# Reading a nanobody's interface with a CtsR regulator

The starting design is a nanobody of 126 residues that rests against a helical face of its target, a CtsR family transcriptional regulator from Eubacteriales. All structures and binding effects described here are computational predictions rather than laboratory measurements.

Target sequence: MRSSDIITAFIMEMLESEGGELELKRNELAQHFNVVPSQINYVISSRFTPEMGYLIESKRGGGGYIRIRRVSRTPAAGIMHIINNIGDSLNSFDSQALLKSMEDNGYITDKTRNLMLAAASDTAYSSIPPSLRDKLRASVVKNMLLSLVVK

Starting nanobody: QVQLQESGGGLVQAGGSLRLSCAASGSTSSIKAMGWYRQAPGKEREFVAGIFSDGRTNYADSVKGRFTISRDNAKNTVYLQMNSLKPEDTAVYYCAVSRLSNGIRLLGRPPFWSYWGQGTQVTVSS

Predicted starting complex, target first:
């Protein structure tokens, strides 16, 4: 498991334990993981975005605080936001980027991402005219993501 | 880079008291929290008590009112005063330290803690 993944999982656990709001000192967290503070900044800016349901406030200077607040308490809301932004067409490159972002932000596991990528691949659509594949891909990805929300 | 030395364990009769100590040495200037966990035979390690350098504390429900955690910041030492001991308190007690200065509820989560002691046996006879 990469250090970025370990740091992400820890921050998510801290947020859950603290009721959805957490204030961190960058250098304390960096020391905790034996990484440079810039890697903490990278993880927070790339994994805790408004699209994924987080608000980030930061204090520059002195002790260097980062405040993370979860604005959505259910993964369902974040997934529905993603679904609503896919639209009617999704090319292979954008589907890979989307699913990687969902894995990086903890919505799906790497095993689940690999299965979804296979289902959304041009190889899986080899019998479909190329001009129709992006529309089919959008529909397939939306329905797979819906299954994570609807019981 | 932090070394932890527990002391004060031993055998005591039910209703008795023990005081555990844990002294930290090495890179101690970054220690922001100290605490105690315990592990009984066949059980998972469980939180007992934790204290931040600013004095905030948290305790497991099973020890509230009987155990008191304190620290001497100058000596980088944490203490656990254990009163009214019960046979159920029999366990290996582990000292732990963290570099994190926030997260009062995280004191009860093992990943919060950066360094762990070797443990000291506490045995409470009936």

Residues are numbered sequentially along each chain, not by an antibody scheme.

Nearly all the contact comes from the nanobody's CDR3 loop. Its Leu100 nestles against the target's Phe10, Glu28, Leu29 and His32, while Arg99 lies on Gln31 and Ser101 hydrogen-bonds to Glu28. Further along the loop, Asn102 bonds to the backbone of the target's Glu23, and Arg105, Leu106 and Arg109 cover a helical stretch from Glu13 to Glu18. The loop returns past the target's Phe10 and His32 through Pro111 and Ser114. From CDR1, Lys32 forms a salt bridge with Glu28.

Each mutant is made from, and compared with, the best design so far, called the parent. Substitutions are always in the nanobody.

## Histidine at 105, aspartate at 114

The first mutant has histidine in place of Arg105, whose backbone hydrogen-bonds to the target's Glu18, and aspartate in place of Ser114, which bonds to the target's His32.

It is predicted to bind better and becomes the parent. Both bonds survive, His105 now lies against Ser17 and Glu18, and the nanobody's Leu106 gains contact with Glu13. The ring may sit more snugly on the helix, and a carboxylate is a good partner for histidine, but either substitution could be responsible.

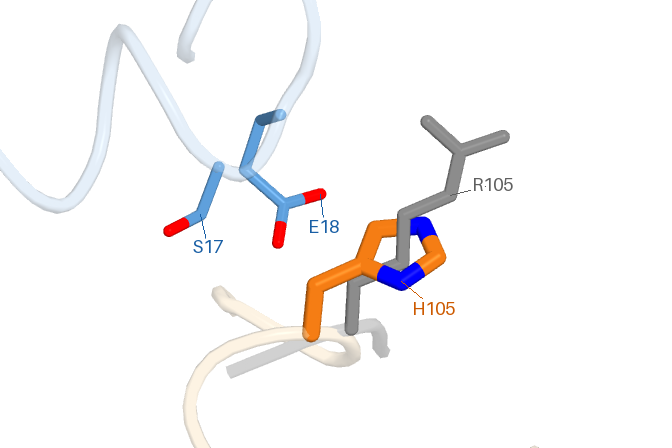
Histidine in place of Arg105 beside the target's Ser17 and Glu18, with the old side chain gray, the new one orange and target residues blue. Throughout, dashed lines are the polar contacts of just the one model drawn; the discussion ignores those that don't recur across predictions.

## Asparagine at 32, lysine at 106

Here asparagine stands in place of Lys32, the salt-bridge partner of the target's Glu28, and lysine in place of Leu106, which touches the target's Glu13, Met14 and Ser17.

Predicted binding is far weaker, and the model cannot place the nanobody with confidence. Losing the salt bridge is one plausible cause, and putting a charge against Met14 is another.

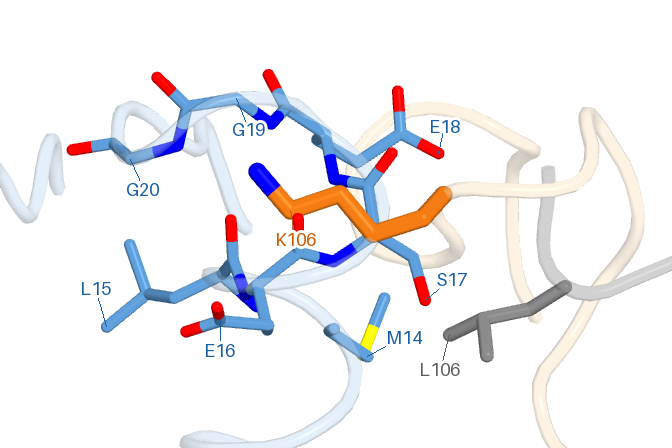
Lysine in place of Leu106, laid onto the parent's pose, near the target's stretch from Met14 to Gly20.

## Proline at 104, isoleucine at 112

This mutant puts proline in place of Ile104, whose backbone bonds to the target's Glu18 in the parent. It also has isoleucine in place of Phe112, which only grazes the target's Phe10 and His32.

The pair is expected to make a much weaker binder, with no reliable binding mode. Proline restricts the backbone and isoleucine branches close to it, so either might disturb the loop in this parent.

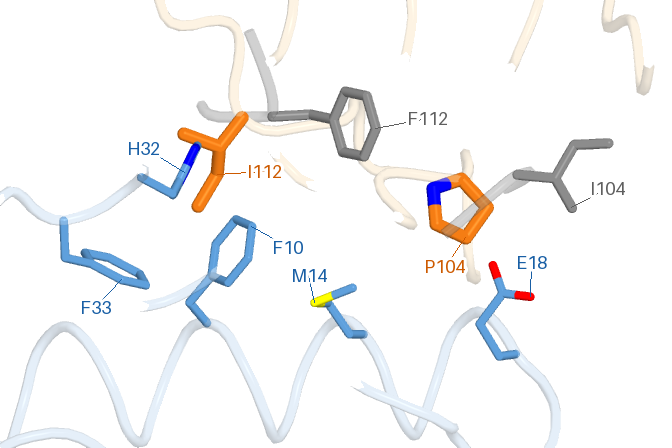
Substitutions at 104 and 112 on the parent's pose, with the target's Phe10, Met14, Glu18, His32 and Phe33.

## Histidine at 100, tyrosine at 102

Histidine goes in place of Leu100, which fits among the target's Phe10, Glu28, Leu29 and His32. Tyrosine goes in place of Asn102, which bonds to the backbone of the target's Glu23.

The mutant underperforms badly in silico, and its position on the target is uncertain. A polar ring may suit leucine's partly greasy niche poorly, and tyrosine probably cannot reproduce asparagine's short reach to the backbone.

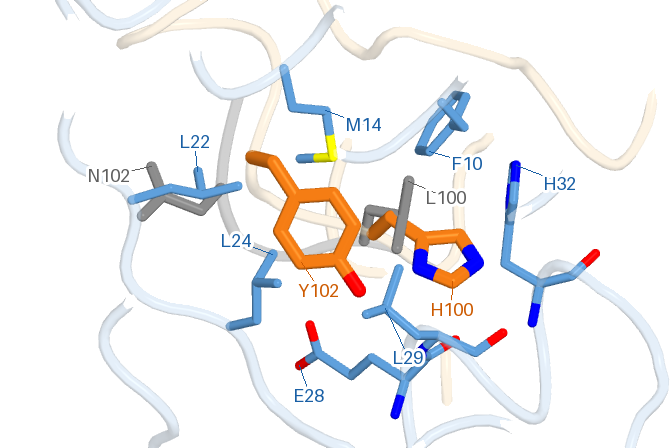
Histidine at 100 and tyrosine at 102 on the parent's pose, among target residues including Phe10, Leu24, Leu29 and His32.

## Aspartate at 100, tryptophan at 105

The next mutant has aspartate in place of Leu100, in that same niche, and tryptophan in place of His105, which rests on the target's Ser17 and Glu18.

It is predicted to bind far worse, and no trustworthy complex emerges. Aspartate would bring a negative charge beside Glu28 and take away nonpolar contact with Phe10 and Leu29, though tryptophan's bulk may contribute too.

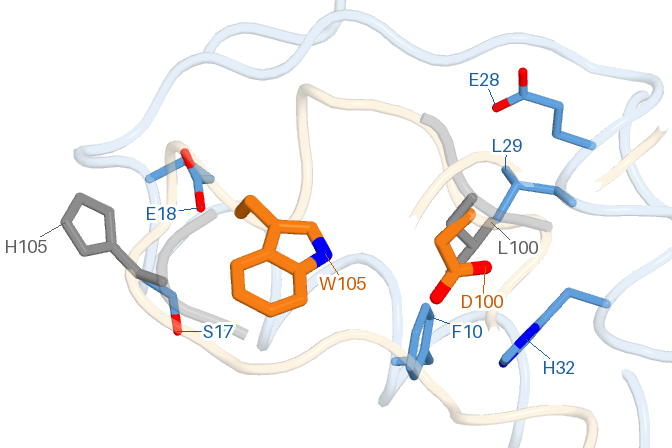
Aspartate at 100 and tryptophan at 105 on the parent's pose, near target residues including Phe10, Glu18, Glu28 and Leu29.

## Aspartate at 103, histidine at 114

Aspartate in place of Gly103 adds a side chain where the loop skims the target's Met14 and Glu18. Alongside it comes histidine in place of Asp114, a hydrogen-bond partner of the target's His32.

Together they are predicted to impair binding severely, leaving no dependable pose. Aspartate could crowd the turn or repel Glu18, and histidine may be too large to keep the bond to His32.

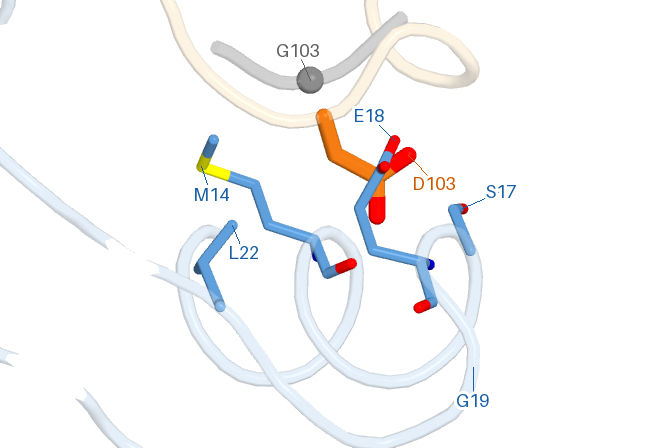
Aspartate in place of Gly103 on the parent's pose, near the target's Met14, Ser17, Glu18, Gly19 and Leu22.

## Glycine at 106

Glycine in place of Leu106 removes a side chain that touches the target's Glu13, Met14 and Ser17.

This substitution is predicted to improve binding, and the mutant becomes the parent. The backbone of Gly106 now hydrogen-bonds to Glu18. Elsewhere, Arg109 bonds to Ser17, Phe112 settles against Met14, and Asp114 presses on His32. Removing the side chain probably lets the loop seat itself more closely, which would explain why contacts appear at several other positions.

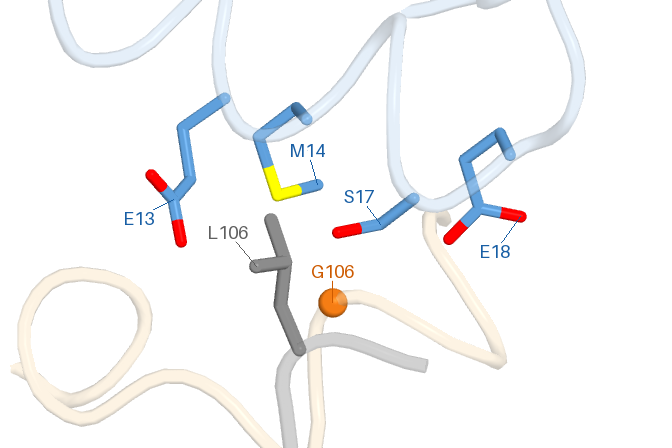
Glycine in place of Leu106, facing the target's Glu13, Met14, Ser17 and Glu18.

## Asparagine at 109, methionine at 112

This mutant has asparagine in place of Arg109, which lies on the target's Glu13, forms a salt bridge with it and bonds to Ser17. It also has methionine in place of Phe112, which touches the target's Met14.

Predicted binding is about the same, so the parent stays. Asn109 still touches Glu13 without either polar link, and Met112 keeps the contact with Met14. The salt bridge appears dispensable, unless methionine makes up for its loss.

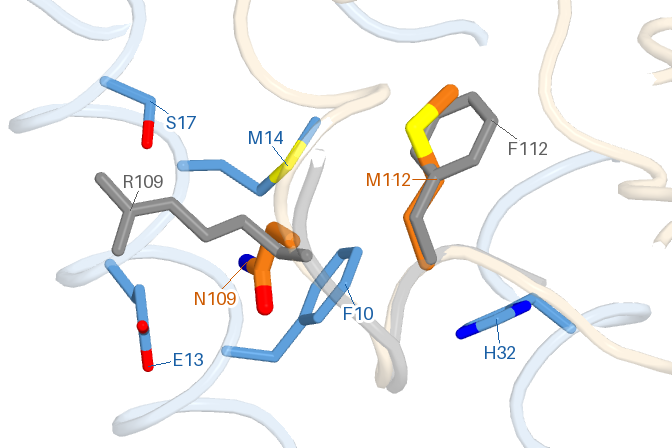
Asparagine at 109 and methionine at 112, with the target's Phe10, Glu13, Met14, Ser17 and His32.

## Histidine at 100, tyrosine at 114

Histidine in place of Leu100 now comes with tyrosine in place of Asp114. Both original residues contact the target's His32, and leucine also reaches Phe10, Glu28 and Leu29.

The mutant is expected to be a far weaker binder and has no convincing pose. Once more, a polar residue at 100 and a ring at 114 each accompany a steep drop, although neither is tested alone.

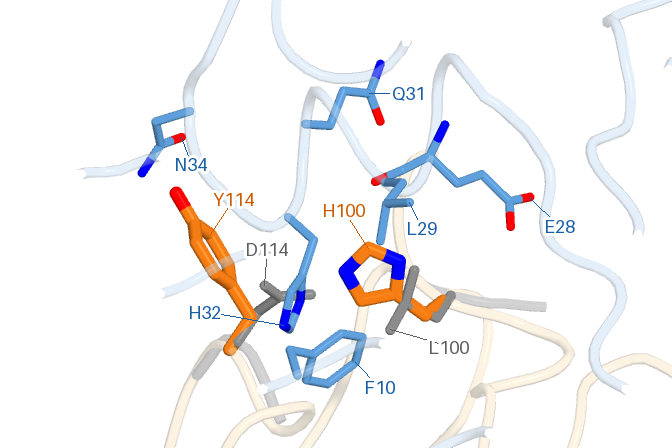
Histidine at 100 and tyrosine at 114 on the parent's pose, around the target's Phe10, Glu28, Leu29, Gln31, His32 and Asn34.

## Alanine at 106, asparagine at 112

Alanine goes in place of Gly106, whose backbone bonds to the target's Glu18, and asparagine in place of Phe112, the neighbor of the target's Met14.

Predicted binding is much weaker, with no settled placement. Asparagine is a poor match for methionine's nonpolar side chain. Alanine might hinder the loop's close approach, but earlier parents accommodate leucine there, making 112 the likelier cause.

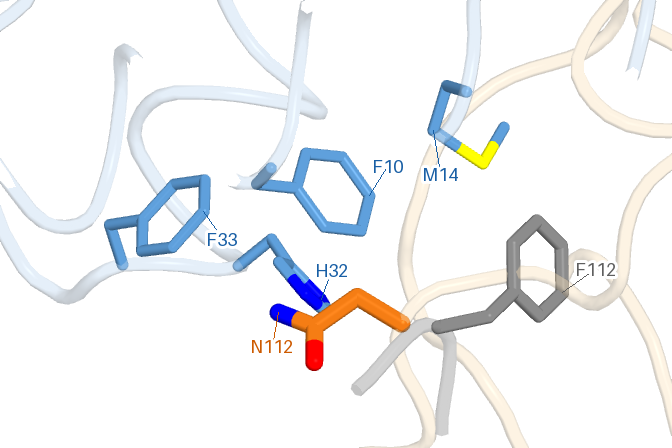
Asparagine in place of Phe112 on the parent's pose, near the target's Phe10, Met14, His32 and Phe33.

## Proline at 104, arginine at 108

Proline in place of Ile104, whose backbone bonds to the target's Glu18, is paired here with arginine in place of Gly108, which has no steady contact with the target.

This mutant outperforms the parent in silico and takes over from it. Pro104 rests against Glu18 instead of bonding to it, Arg108 finds no steady partner, and Arg109 loses its bond to Ser17. These contacts do not explain the gain. Proline may stiffen the loop, or arginine may complement the acidic surface from a distance. The earlier drop with Pro104 therefore probably reflects Ile112, or a parent that still had Leu106.

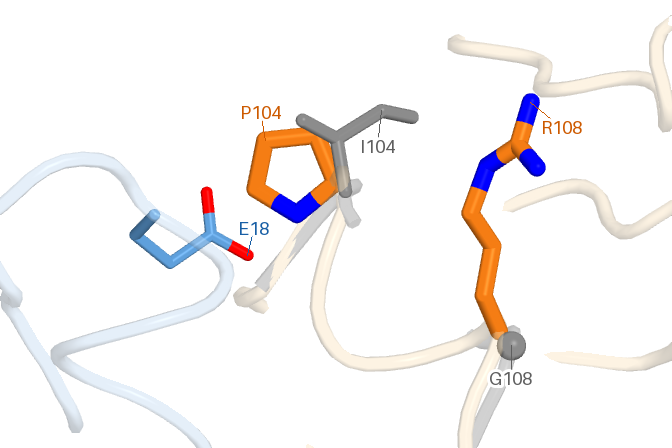
Proline at 104 and arginine at 108, shown with the target's Glu18.

## Arginine at 105, aspartate at 111

Arginine returns in place of His105, which lies on the target's Ser17 and Glu18 and now bonds to Glu18 through both backbone and side chain. Aspartate goes in place of Pro111, which touches the target's Phe10 and bonds through its backbone to His32.

The mutant is predicted to bind about as well as the parent, which is retained. Arg105 keeps the backbone bond and the packing with Glu18, and Asp111 preserves both of proline's contacts. Backbone bonds need no particular side chain, which may explain the tolerance.

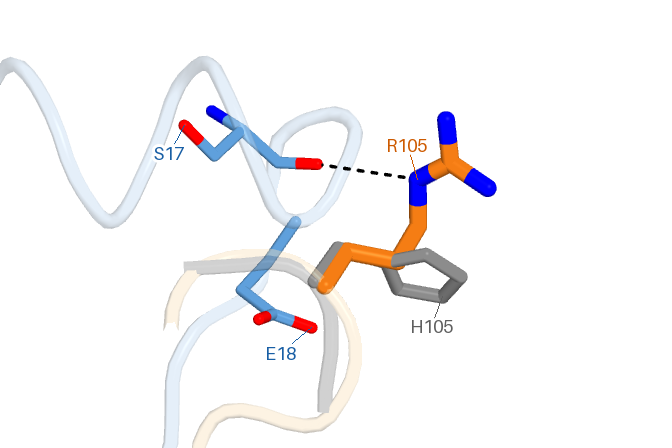
Arginine in place of His105, beside the target's Ser17 and Glu18.

## Isoleucine at 28, arginine at 105

Isoleucine in place of Thr28 alters a CDR1 residue with no lasting target contact. It comes with arginine in place of His105, at the target's Ser17 and Glu18.

Predicted binding is essentially unchanged, and the parent stands. Ile28 stays clear of the target. Arg105 holds its backbone bond and packing with Glu18, and also bonds to the backbone of Ser17 and Glu18. Arginine and histidine thus seem roughly interchangeable in this parent.

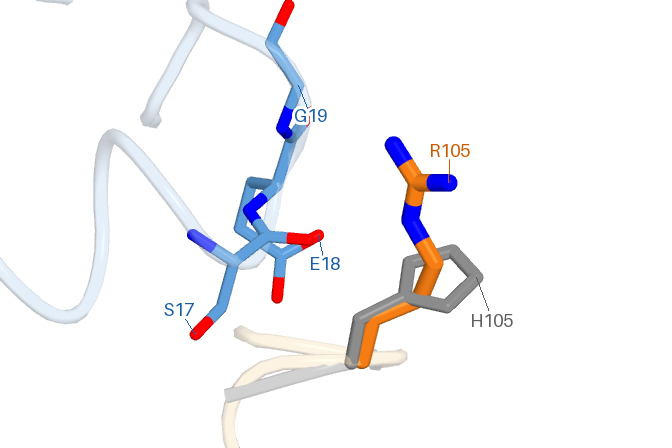
Arginine at 105, with the target's Ser17, Glu18 and Gly19.

## Glycine at 105, leucine at 112

Glycine in place of His105 strips away the ring lying on the target's Ser17 and Glu18. Leucine in place of Phe112 changes the residue against the target's Met14.

The mutant is predicted to bind much worse, and its docking is uncertain. Consecutive glycines at 105 and 106 may leave the loop too floppy. Alternatively, branched leucine may fit at 112 less well than a flat ring or flexible methionine.

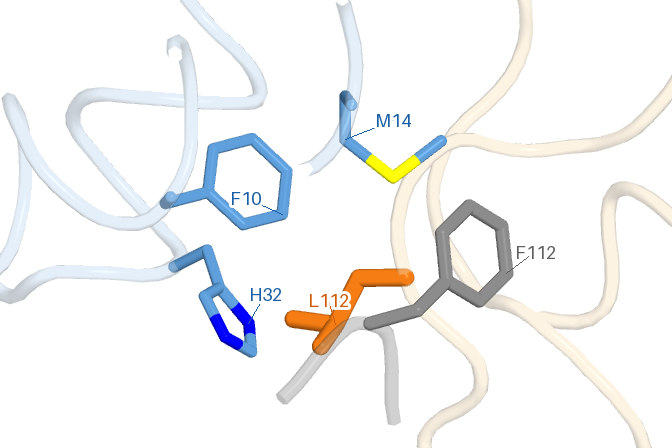
Leucine in place of Phe112, near the target's Phe10, Met14 and His32.

## Methionine at 100, tyrosine at 112

Methionine stands in place of Leu100, in the niche by the target's Phe10 and Leu29, and tyrosine in place of Phe112, against the target's Met14.

The pair is predicted to impair binding sharply, and no credible pose remains. Both substitutions are chemically mild, which suggests a tight fit at one site or both. Methionine may fill the niche poorly, or tyrosine's hydroxyl may lack room or a partner.

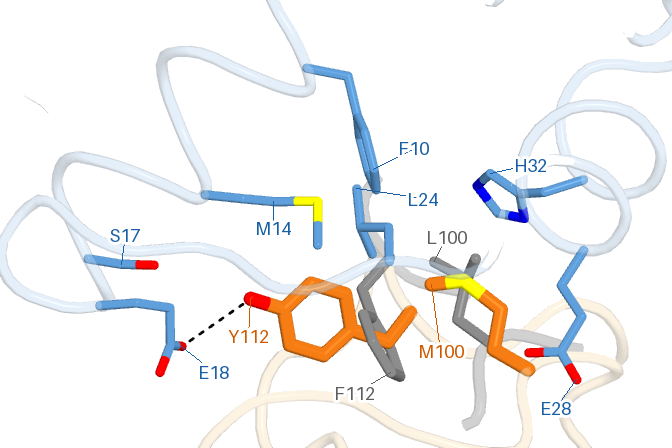
Methionine at 100 and tyrosine at 112, among target residues including Phe10, Met14, Leu24, Glu28 and His32.

## Histidine at 113

This mutant has only histidine in place of Trp113, which just brushes the target's His32.

It underperforms by a wide margin in silico and cannot be placed reliably. So slight a contact hardly accounts for that. Tryptophan may instead support CDR3 from within the nanobody.

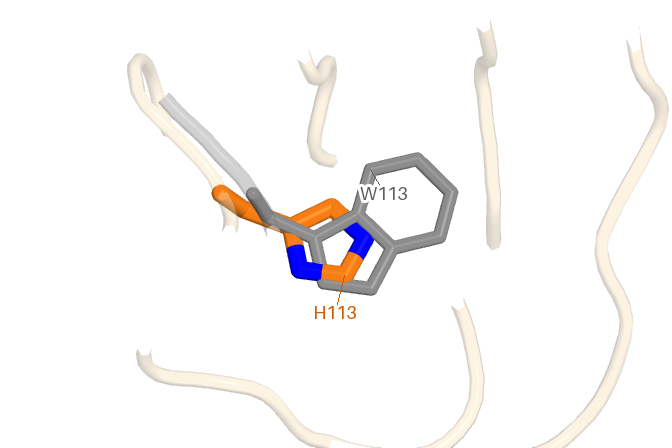
Histidine in place of Trp113 on the parent's pose, with no target residue close enough to be drawn.

## Tyrosine at 101, lysine at 109

Tyrosine goes in place of Ser101, which bonds to the target's Glu28 through both backbone and side chain. Lysine goes in place of Arg109, the salt-bridge partner of the target's Glu13.

The result is expected to be a much weaker binder, with no well-defined complex. Lysine keeps the charge, and an earlier mutant tolerates asparagine at 109, so suspicion falls on tyrosine. Its hydroxyl probably sits too far out to replace serine's.

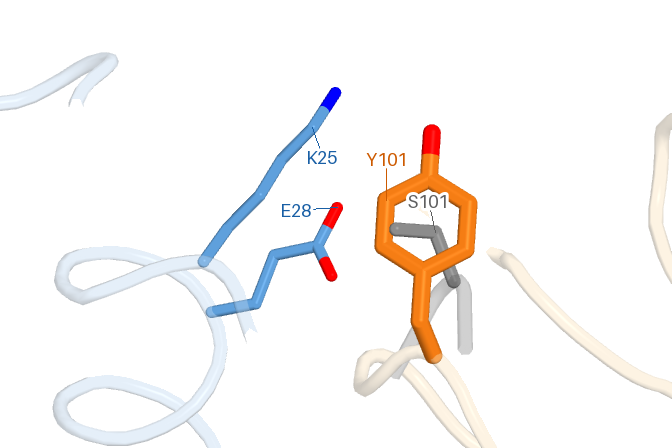
Tyrosine in place of Ser101 on the parent's pose, near the target's Lys25 and Glu28.

## Glutamate at 99

Glutamate in place of Arg99 reverses the charge of a residue that lies on the target's Gln31 and bonds to its backbone.

Predicted binding is far weaker, and the model finds no secure pose. Glutamate cannot donate a hydrogen bond as arginine does, and it likely meets repulsion from this acidic face.

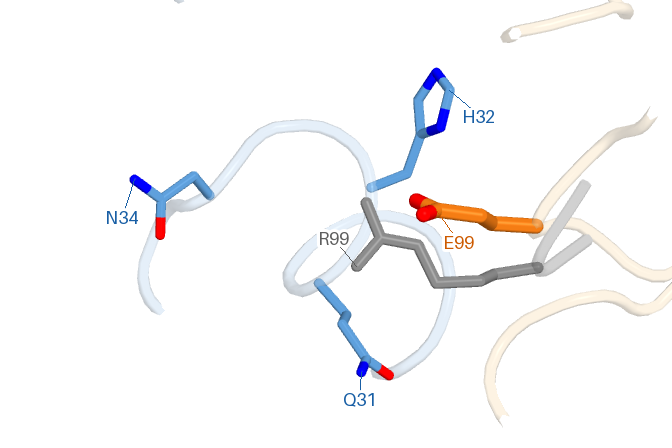
Glutamate in place of Arg99 on the parent's pose, near the target's Gln31, His32 and Asn34.

## What this target wants from a binder

The best design carries Pro104, His105, Gly106, Arg108 and Asp114. It is predicted to bind far better than the starting nanobody, and its interface is modelled with confidence.

Final nanobody: QVQLQESGGGLVQAGGSLRLSCAASGSTSSIKAMGWYRQAPGKEREFVAGIFSDGRTNYADSVKGRFTISRDNAKNTVYLQMNSLKPEDTAVYYCAVSRLSNGPHGLRRPPFWDYWGQGTQVTVSS

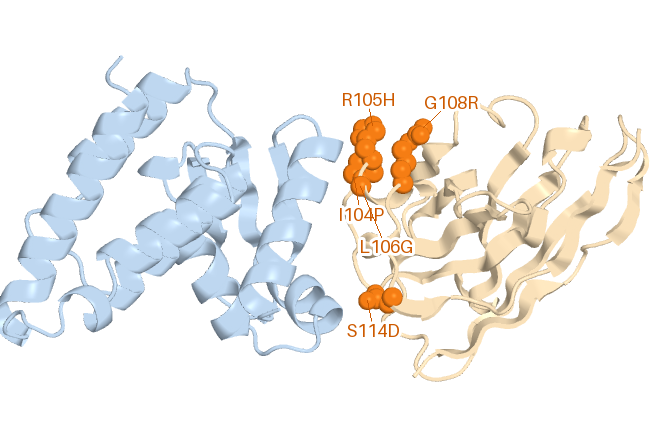
The final complex, with the target pale blue, the nanobody pale orange and side chains that differ from the start as orange spheres.

The predictions favor a CDR3 loop that covers a small nonpolar patch and offers hydrogen bonds to the glutamates around it. Leucine at 100 fills the niche by the target's Phe10 and Leu29, and phenylalanine at 112, or perhaps methionine, covers Met14. The nanobody's Lys32 and Ser101 hold the target's Glu28, Arg99 holds Gln31, and Asn102 reaches the backbone of Glu23.

At the target's Glu18, the favored arrangement is histidine or arginine at 105 followed by glycine at 106, with proline fitting at 104. A small hydrogen-bonding residue at 114 suits the target's His32. Positions 28, 109 and 111 appear more forgiving.

The clearest things to avoid, each tested alone, are glutamate at 99 and histidine at 113, where tryptophan seems to matter despite its minimal contact. Paired substitutions give less certain warnings against replacing Leu100, putting rings at 101, 102 or 114, adding an acid at 103, and using polar or branched side chains at 112.